# A nanobody on a β-strand of acylphosphatase

The surface covered by this nanobody is an exposed β-strand of an acylphosphatase from Eubacteriales. The strand offers free backbone groups for hydrogen bonding, along with a tryptophan and a mixture of acidic and basic side chains.

Target: MEVIREHLVFTGRVQGVGFRYRASHLAGHYGVTGWIRNNYDGSVEAEMQGREEILDQIIQSLKQDSYIRIDWVTRDRMEPKPEERRFSVRY

Starting nanobody: QVQLVESGGGSAQPGGSLRLSCAVSGSTLRVGSLGWFRQAPGKQRELVARIRSSDGSTNYADSVKGRFTISRDNGWNTVYLQSNSLKPEDSAVYYCNVRLIDPSRPVSYKYWGQGTQVTVSS

A model of the two together, with the target as the first chain:
Amino acid sequence: MEVIREHLVFTGRVQGVGFRYRASHLAGHYGVTGWIRNNYDGSVEAEMQGREEILDQIIQSLKQDSYIRIDWVTRDRMEPKPEERRFSVRY
Amino acid sequence: QVQLVESGGGSAQPGGSLRLSCAVSGSTLRVGSLGWFRQAPGKQRELVARIRSSDGSTNYADSVKGRFTISRDNGWNTVYLQSNSLKPEDSAVYYCNVRLIDPSRPVSYKYWGQGTQVTVSS
Repeated sequence: MEVIREHLVFTGRVQGVGFRYRASHLAGHYGVTGWIRNNYDGSVEAEMQGREEILDQIIQSLKQDSYIRIDWVTRDRMEPKPEERRFSVRY
Repeated sequence: QVQLVESGGGSAQPGGSLRLSCAVSGSTLRVGSLGWFRQAPGKQRELVARIRSSDGSTNYADSVKGRFTISRDNGWNTVYLQSNSLKPEDSAVYYCNVRLIDPSRPVSYKYWGQGTQVTVSS
């Protein structure tokens, strides 16, 4: 069971629709660590750390929300932070 | 598991040449682009060169235009960087990068090699 870390950028209707709240709730439920924030260009940026299939499940769950529309996701593999324990919202 | 393995780094004299190679394996997803980035100590990683699969177009950093040439094999499994007229400011760790595209979803994935050192002596 391999833990990976990704830097993610979500574009679409992703701000003002509860995206960060839902993502944080899902991360807490699955034990995914990292952070999430709104970018000034309207995208949502995150780093998420967990098993790849769990990260896939979180993204799929966000896509199923009636108010969220994800037009594109860039998933950039990065070095894990093995001591990270929380998922937080950033400015 | 996606793997990128760089080779061809090392030392060069000013005005010399090096040819970097990167072998990409471990994925069935479509290659969207291949590229080279570099990072010198204390600096941010910067794009050196990229080639896109959609139209074969290339992008180069201004600092390397006319001196460096990016290319790839027909299968998009290997990317090359021919680095001519090397200067001391070209010294850095060079990283191979691939962007993979899942045609069934609106998602792309970026993966990075471990890097290969290029050192141009003065």

Numbering runs sequentially along each chain, without an antibody scheme. The binder's third variable loop, CDR3, lies along target residues Asp71 to Arg77. Backbone hydrogen bonds join binder Pro106, Ser108 and Lys110 to target Val73, Arg75 and Arg77, as in a β-sheet, and the binder's framework Trp112 hydrogen-bonds to target Asp76.

All structures and binding effects here come from calculation, not experiment. Each trial mutates the incumbent, the best design so far, within CDR3 unless otherwise stated.

## Trial 1: Y109L, Y111F

Binder Tyr109 packs against and hydrogen-bonds to target Arg75, while Tyr111 rests on target Arg77. Predicted affinity falls sharply. The variant has no reliable pose, so its contacts are unknown. Both mutations remove a hydroxyl, and leucine also gives up the flat ring that suits an arginine partner.

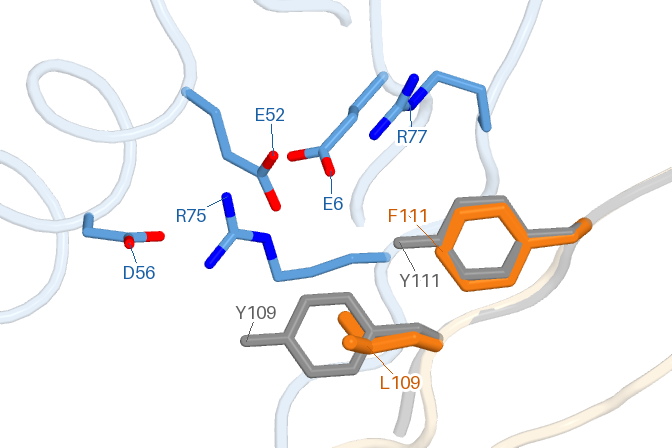
Y109L and Y111F overlaid on the incumbent's pose near target Arg75 and Arg77, with old side chains gray, new ones orange and target residues blue. Dashes in these pictures mark polar contacts in a single prediction; the text goes by what most predictions agree on, which may be fewer bonds.

## Trial 2: R105I, S108E, Y111S

Binder Arg105 sits near the like charge of target Arg75, Ser108 packs on target Trp72, and Tyr111 covers target Arg77. The calculation strongly disfavors the variant and cannot place it with confidence. Any relief of repulsion may be outweighed by the lost ring or the longer side chain at 108.

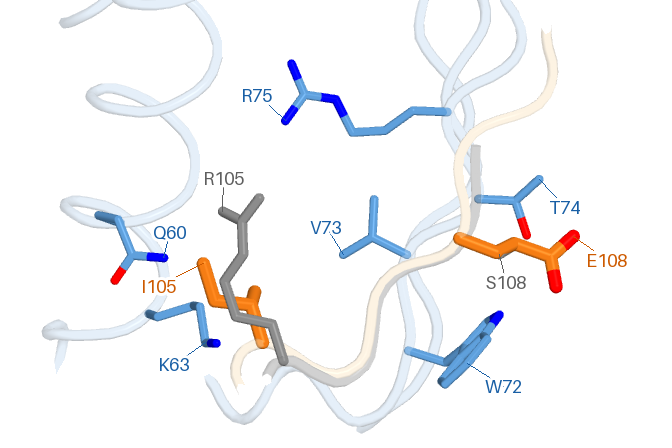
R105I and S108E with target Lys63, Trp72 and Arg75.

## Trial 3: P106D, S108A, K110L

These binder positions supply the backbone pairing. Pro106 also packs on target Asp71 and Trp72, Ser108 on Trp72, and Lys110 on Thr74 and Asp76. The predicted effect is strongly negative. No dependable pose emerges, but an aspartate beside target Asp71 could be repelled.

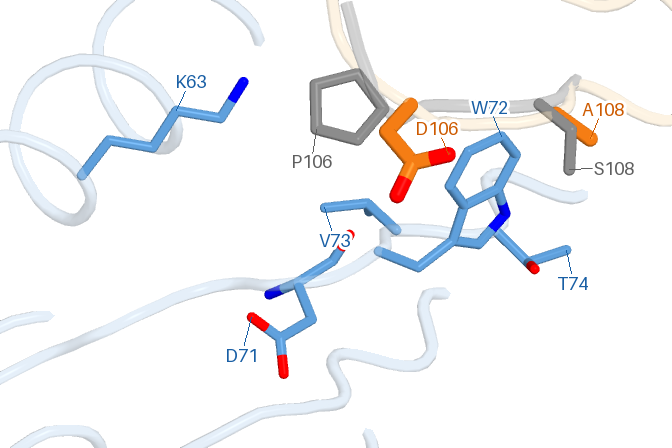
P106D and S108A overlaid on the incumbent's pose near target Asp71 and Trp72.

## Trial 4: S108K, Y111F

Binder Ser108 lies against target Trp72, and Tyr111 against target Arg77. This variant is expected to be a much weaker binder. Its placement is uncertain, leaving open whether the long lysine or the missing hydroxyl is responsible.

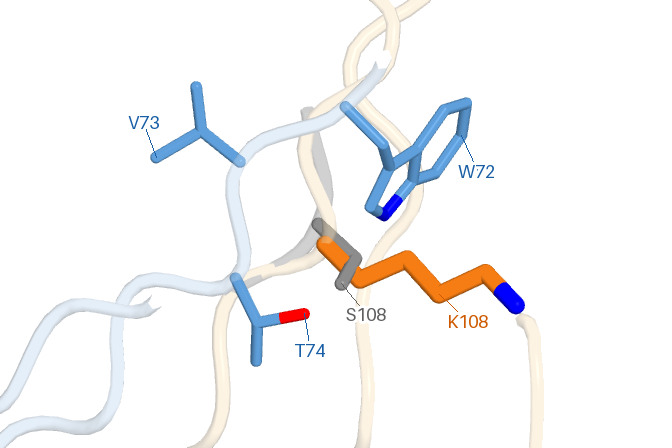
S108K overlaid on the incumbent's pose near target Trp72, Val73 and Thr74.

## Trial 5: Y109E, Y111N

The binder tyrosines resting on target Arg75 and Arg77 become smaller polar residues. The pair is predicted to destabilize the complex greatly, and no trustworthy pose results. Glutamate could in principle pair with arginine, but perhaps cannot replace a ring's broad contact.

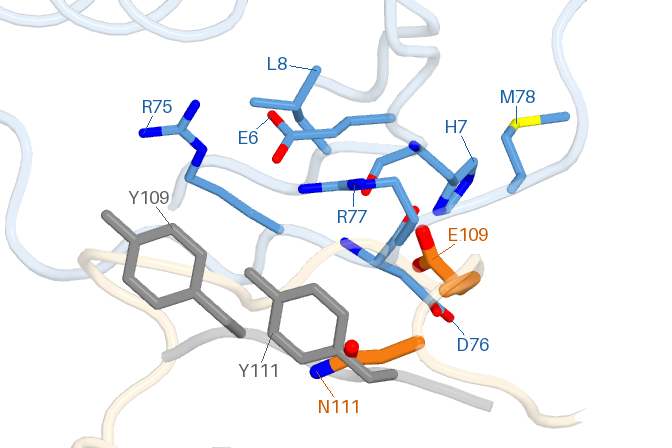
Y109E and Y111N overlaid on the incumbent's pose near target Arg75 and Arg77.

## Trial 6: Y109H, Y111F

The same binder tyrosines, partners of target Arg75 and Arg77, now become other aromatic residues. Predicted affinity drops steeply, with no well-defined pose. Rings alone seem insufficient, although Y111F, shared with trials 1 and 4, could account for the loss.

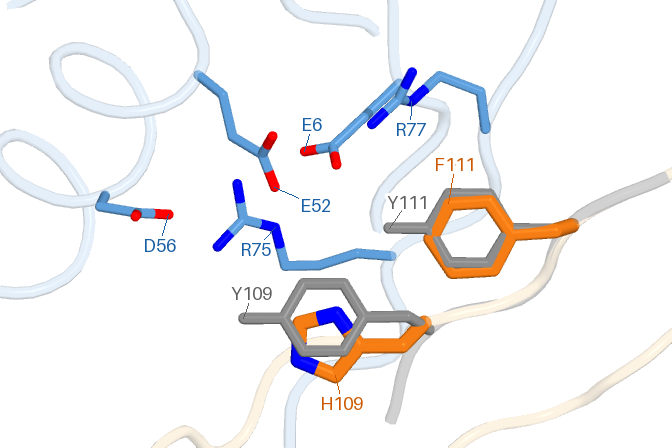
Y109H and Y111F overlaid on the incumbent's pose near target Arg75 and Arg77.

## Trial 7: Y109T, K110R

Binder Tyr109 contacts target Arg75, and Lys110 lies over target Thr74 and Asp76. The variant is heavily disfavored by the calculation, and its position is unresolved. Arginine preserves the charge at 110, making the lost tyrosine the likelier, though unproven, cause.

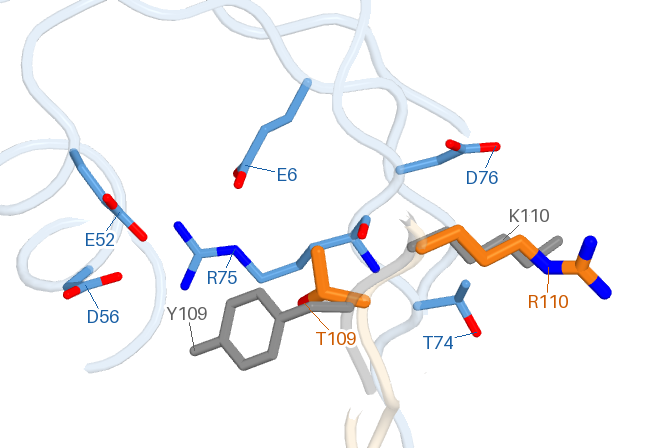
Y109T and K110R overlaid on the incumbent's pose near target Thr74, Arg75 and Asp76.

## Trial 8: R52S, P106R, K110L

Binder Arg52, in CDR2, has no steady target contact. Pro106 packs on target Asp71 and Trp72, and Lys110 on Thr74 and Asp76. The predicted effect is positive, and the variant becomes the incumbent.

Arg106 keeps proline's contacts and adds hydrogen bonds to the backbone of target Ile70 and Asp71, a plausible source of the gain. Ser52 stays clear of the target. Leu110 retains the packing but loses the backbone bond to target Arg77. Binder Ser108 shifts its packing from target Trp72 to Thr74, and Arg105 leaves target Arg75.

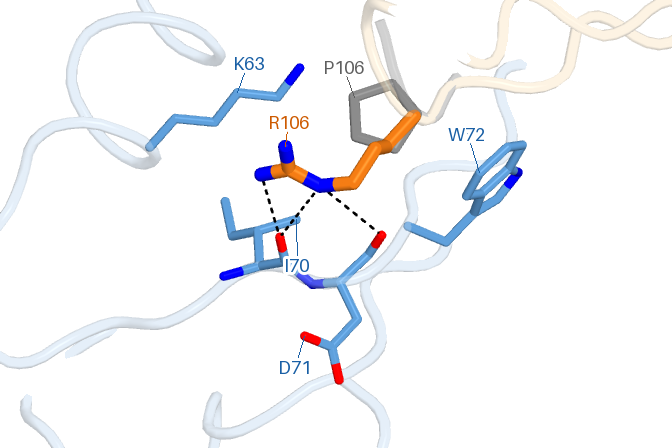
P106R with target Lys63, Ile70, Asp71 and Trp72.

## Trial 9: R105D, S108A

In the new incumbent, binder Arg105 makes a backbone hydrogen bond to target Lys63, while Ser108 hydrogen-bonds to target Trp72 and packs on Thr74. A weaker binder is expected.

Asp105 only grazes Trp72, and Ala108 packs on it but has no hydroxyl to offer. Binder Arg106 loses its bond to target Ile70 and its packing on Asp71 and Trp72. These losses apparently outweigh contacts regained with target Arg75 and Arg77.

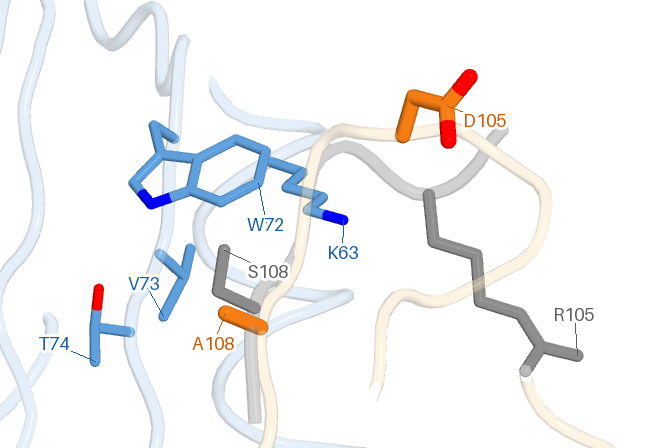
R105D and S108A with target Lys63, Trp72 and Thr74.

## Trial 10: R105W, V107Y

Binder Arg105 bonds through backbone to target Lys63, and Val107 packs on target Arg75. The calculation strongly disfavors these replacements and yields no credible pose. Two large rings may crowd this stretch of the loop.

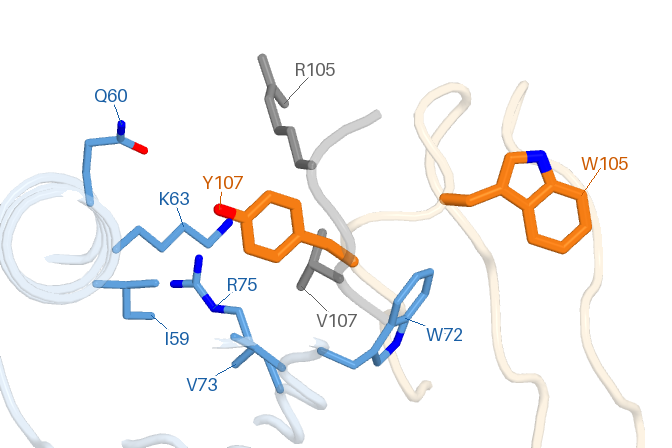
R105W and V107Y overlaid on the incumbent's pose near target Lys63, Val73 and Arg75.

## Trial 11: S52R, P103D, L110K

Two mutations restore starting residues, and one is new. Binder Ser52 is away from the interface, Pro103 brushes target Trp72, and Leu110 packs on target Thr74 and Asp76. Predicted affinity rises, and this design takes over as incumbent, keeping Arg106.

Neither Arg52 nor Asp103 touches the target steadily. Lys110 packs on Asp76 and recovers the backbone bond to target Arg77. Binder Tyr111 again covers Arg77, and Ser108 returns its packing to Trp72. Fuller strand pairing may explain the gain, though indirect effects of the other mutations remain possible.

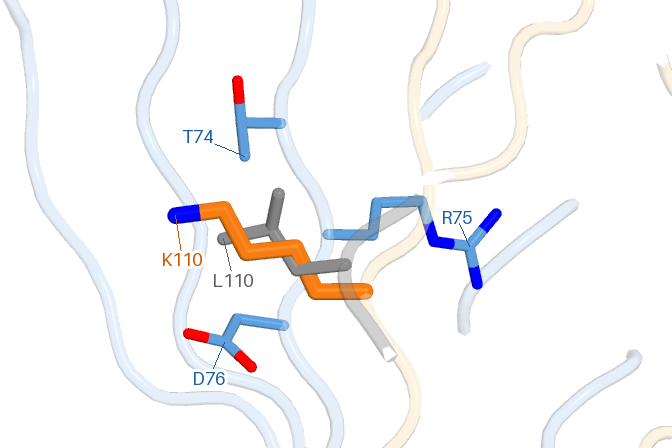
L110K with target Thr74, Arg75 and Asp76.

## Trial 12: R106E, K110L, Y111G

Binder Arg106 bonds to the backbone of target Ile70 and Asp71, Lys110 packs on target Asp76, and Tyr111 on Arg77. The predicted effect is large and negative, without a reliable pose. Leu110 was accommodated in trial 8, so suspicion falls on the charge reversal and on glycine, which removes the ring and favors a floppier chain.

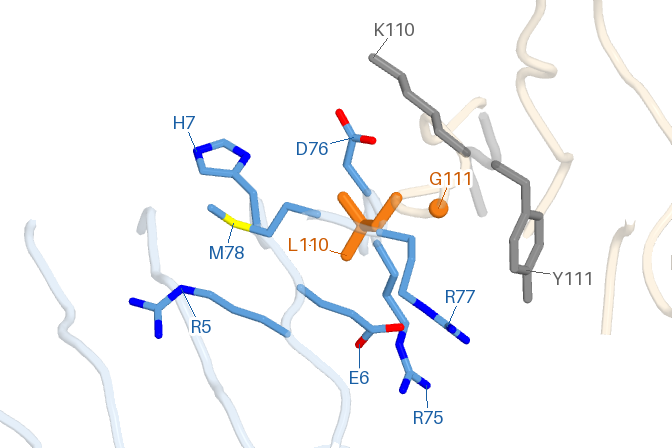
K110L and Y111G overlaid on the incumbent's pose near target Asp76 and Arg77.

## Trial 13: I101L, D102R, R106N

Binder Ile101 packs on target Trp72, Asp102 skims it, and Arg106 spans target Ile70 to Val73. The mutations are predicted to destabilize the complex substantially.

Leu101 makes only slight contact with Trp72, and Arg102 has no steady partner. Asn106 still bonds to the Asp71 backbone and packs on Trp72, but loses Ile70 and the Asp71 packing. Thinner coverage and the lost charge at 106 may both contribute.

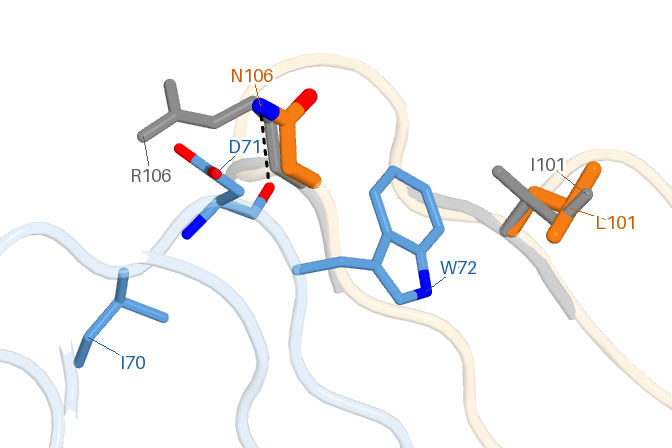
R106N and I101L with target Ile70, Asp71 and Trp72.

## Trial 14: S108N, Y109D, Y111W

Binder Ser108, Tyr109 and Tyr111 pack on target Trp72, Arg75 and Arg77, respectively. The variant is expected to be a far weaker binder. Its pose is too uncertain to interpret, though it again replaces both tyrosines.

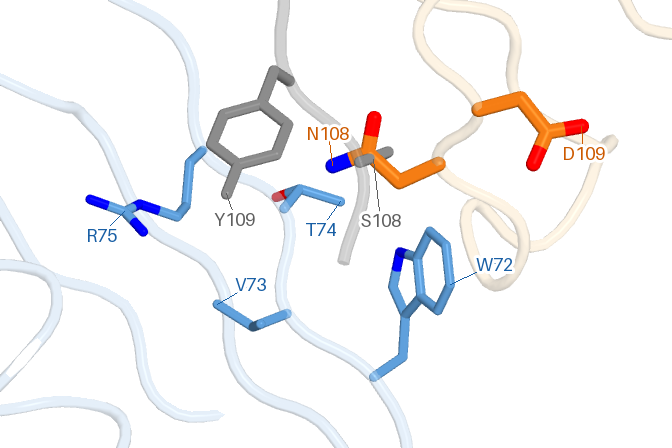
S108N and Y109D with target Trp72, Thr74 and Arg75.

## Trial 15: R106E, K110M

Binder Arg106 and Lys110 lie against target Asp71 and Asp76, respectively. Predicted affinity falls a long way, and no convincing pose is found. Both acidic target residues lose a positive neighbor, and Asp71 probably gains a repulsive one.

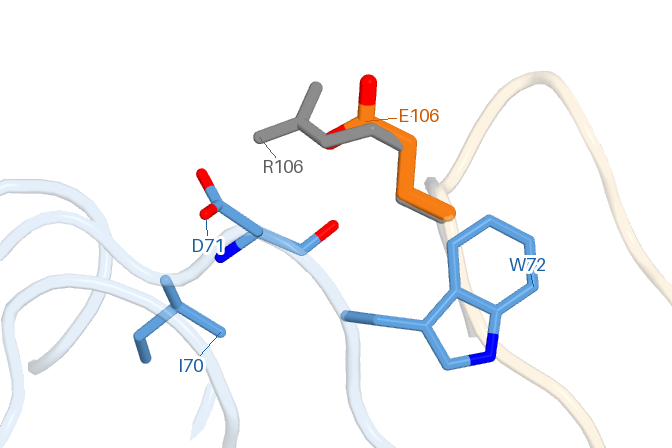
R106E with target Ile70, Asp71 and Trp72.

## Trial 16: R106K, S108D

Binder Arg106 bonds to the backbone of target Ile70 and Asp71, while Ser108 packs on target Trp72. The pair is favored by the calculation and is carried forward in a new incumbent.

Lys106 gives up the Ile70 and Asp71 contacts but keeps its charge, its Trp72 packing and its backbone bond to target Val73. Asp108 maintains the strand pairing, and both packs on and hydrogen-bonds to target Trp72 and Thr74. A short carboxylate suits the indole NH and threonine hydroxyl, which may more than repay the lost bonds, although neither mutation is tested alone.

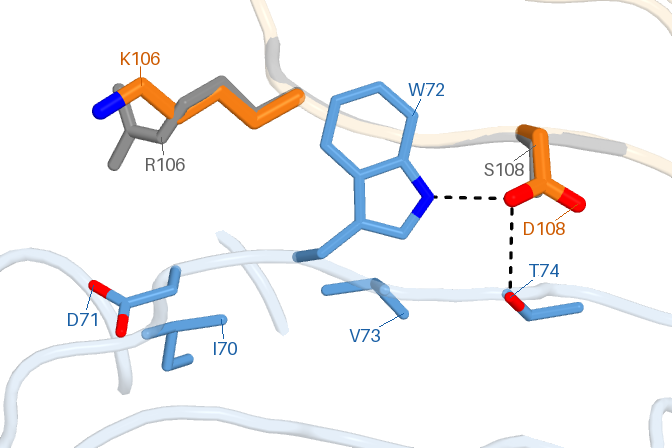
R106K and S108D with target Asp71, Trp72 and Thr74.

## Trial 17: D108H, Y109R

Binder Asp108 hydrogen-bonds to target Trp72 and Thr74, and Tyr109 packs on target Arg75. The predicted effect is negative.

His108 keeps the packing but loses those hydrogen bonds. Arg109 forms salt bridges with target Glu52 and Asp56, yet lies against the like-charged Arg75. Binder Lys110 gains a salt bridge to target Asp76, while Val107 slips off target Val73. The new ion pairs seemingly fail to offset the losses and repulsion.

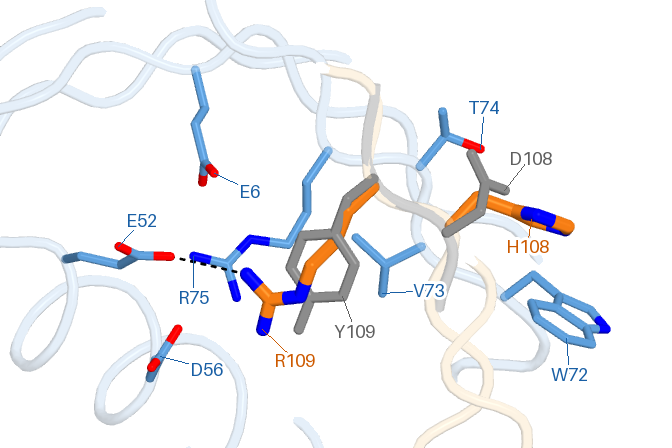
D108H and Y109R with target Glu52, Asp56, Trp72, Thr74 and Arg75.

## Trial 18: D103N, Y109I

Binder Asp103 has no steady partner, and Tyr109 rests on target Arg75. The calculation disfavors the variant by a wide margin.

Ile109 still packs on Arg75, and Asn103 just reaches target Trp72. Binder Arg105 moves near Arg75, while Asp108 and Lys110 lose packing on target Trp72 and Thr74, respectively. The loop may be less well seated, but these modest shifts hardly explain so large an effect.

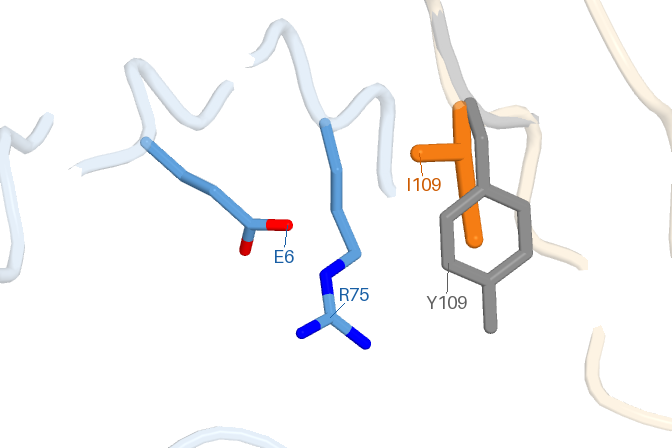
Y109I with target Glu6 and Arg75.

## Trial 19: I101Y, V107Q

Binder Ile101 packs on target Trp72, and Val107 on target Val73 and Arg75. Predicted affinity is essentially unchanged, so the incumbent stays.

Tyr101 still meets Trp72, and Gln107 keeps only Val73. Binder Tyr109 gains a hydrogen bond to Arg75, while Asp108 and Lys110 lose packing on target Trp72 and Thr74, respectively. Gains and losses may cancel.

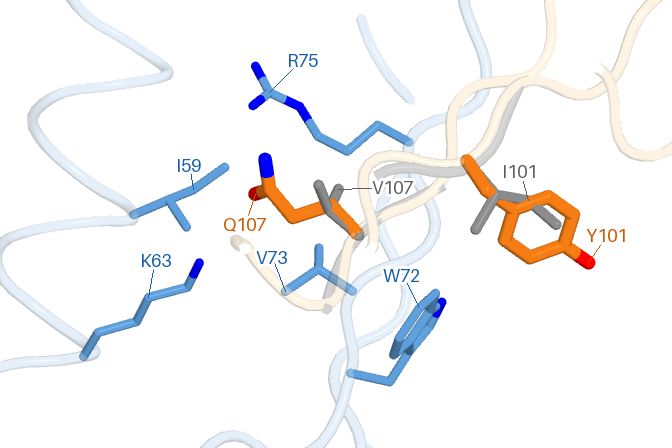
I101Y and V107Q with target Trp72, Val73 and Arg75.

## The final design

The best design is that of trial 16, which differs from the start by P103D, P106K and S108D. It is expected to be a much stronger binder than the starting nanobody, and its interface is modelled with confidence.

Final nanobody: QVQLVESGGGSAQPGGSLRLSCAVSGSTLRVGSLGWFRQAPGKQRELVARIRSSDGSTNYADSVKGRFTISRDNGWNTVYLQSNSLKPEDSAVYYCNVRLIDDSRKVDYKYWGQGTQVTVSS

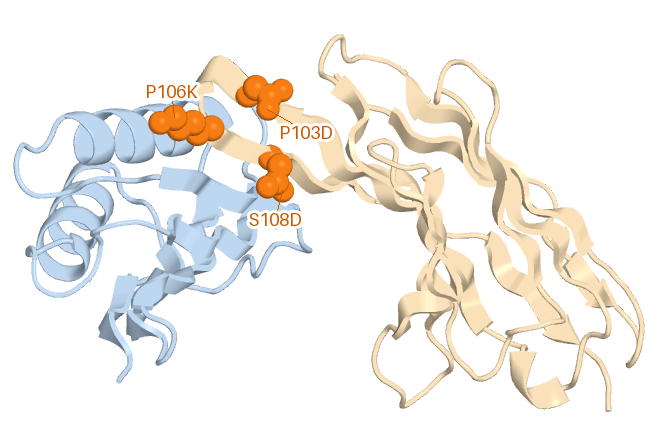
The final complex, with the target pale blue, the binder pale orange and side chains that differ from the start as orange spheres.

## What this target wants from a binder

The predictions favor a loop whose positions 106, 108 and 110 pair through backbone with target Val73, Arg75 and Arg77. Side-chain preferences are inferences, since every trial combines mutations.

At binder position 106, the calculations favor lysine or arginine and disfavor every variant with an acid there, near target Asp71. At 108 they favor aspartate, a compact hydrogen-bond acceptor for target Trp72 and Thr74, with serine also workable. Lysine suits 110, beside target Asp76, although leucine can be accommodated.

Tyrosines at binder positions 109 and 111, covering target Arg75 and Arg77, are best retained: every variant replacing either is predicted to bind more weakly, even with new salt bridges. Binder Arg105 and Trp112 remain as contacts to target Lys63 and Asp76. Positions 101 and 107 appear more flexible, accepting tyrosine and glutamine together, whereas the predictions discourage large rings at both 105 and 107.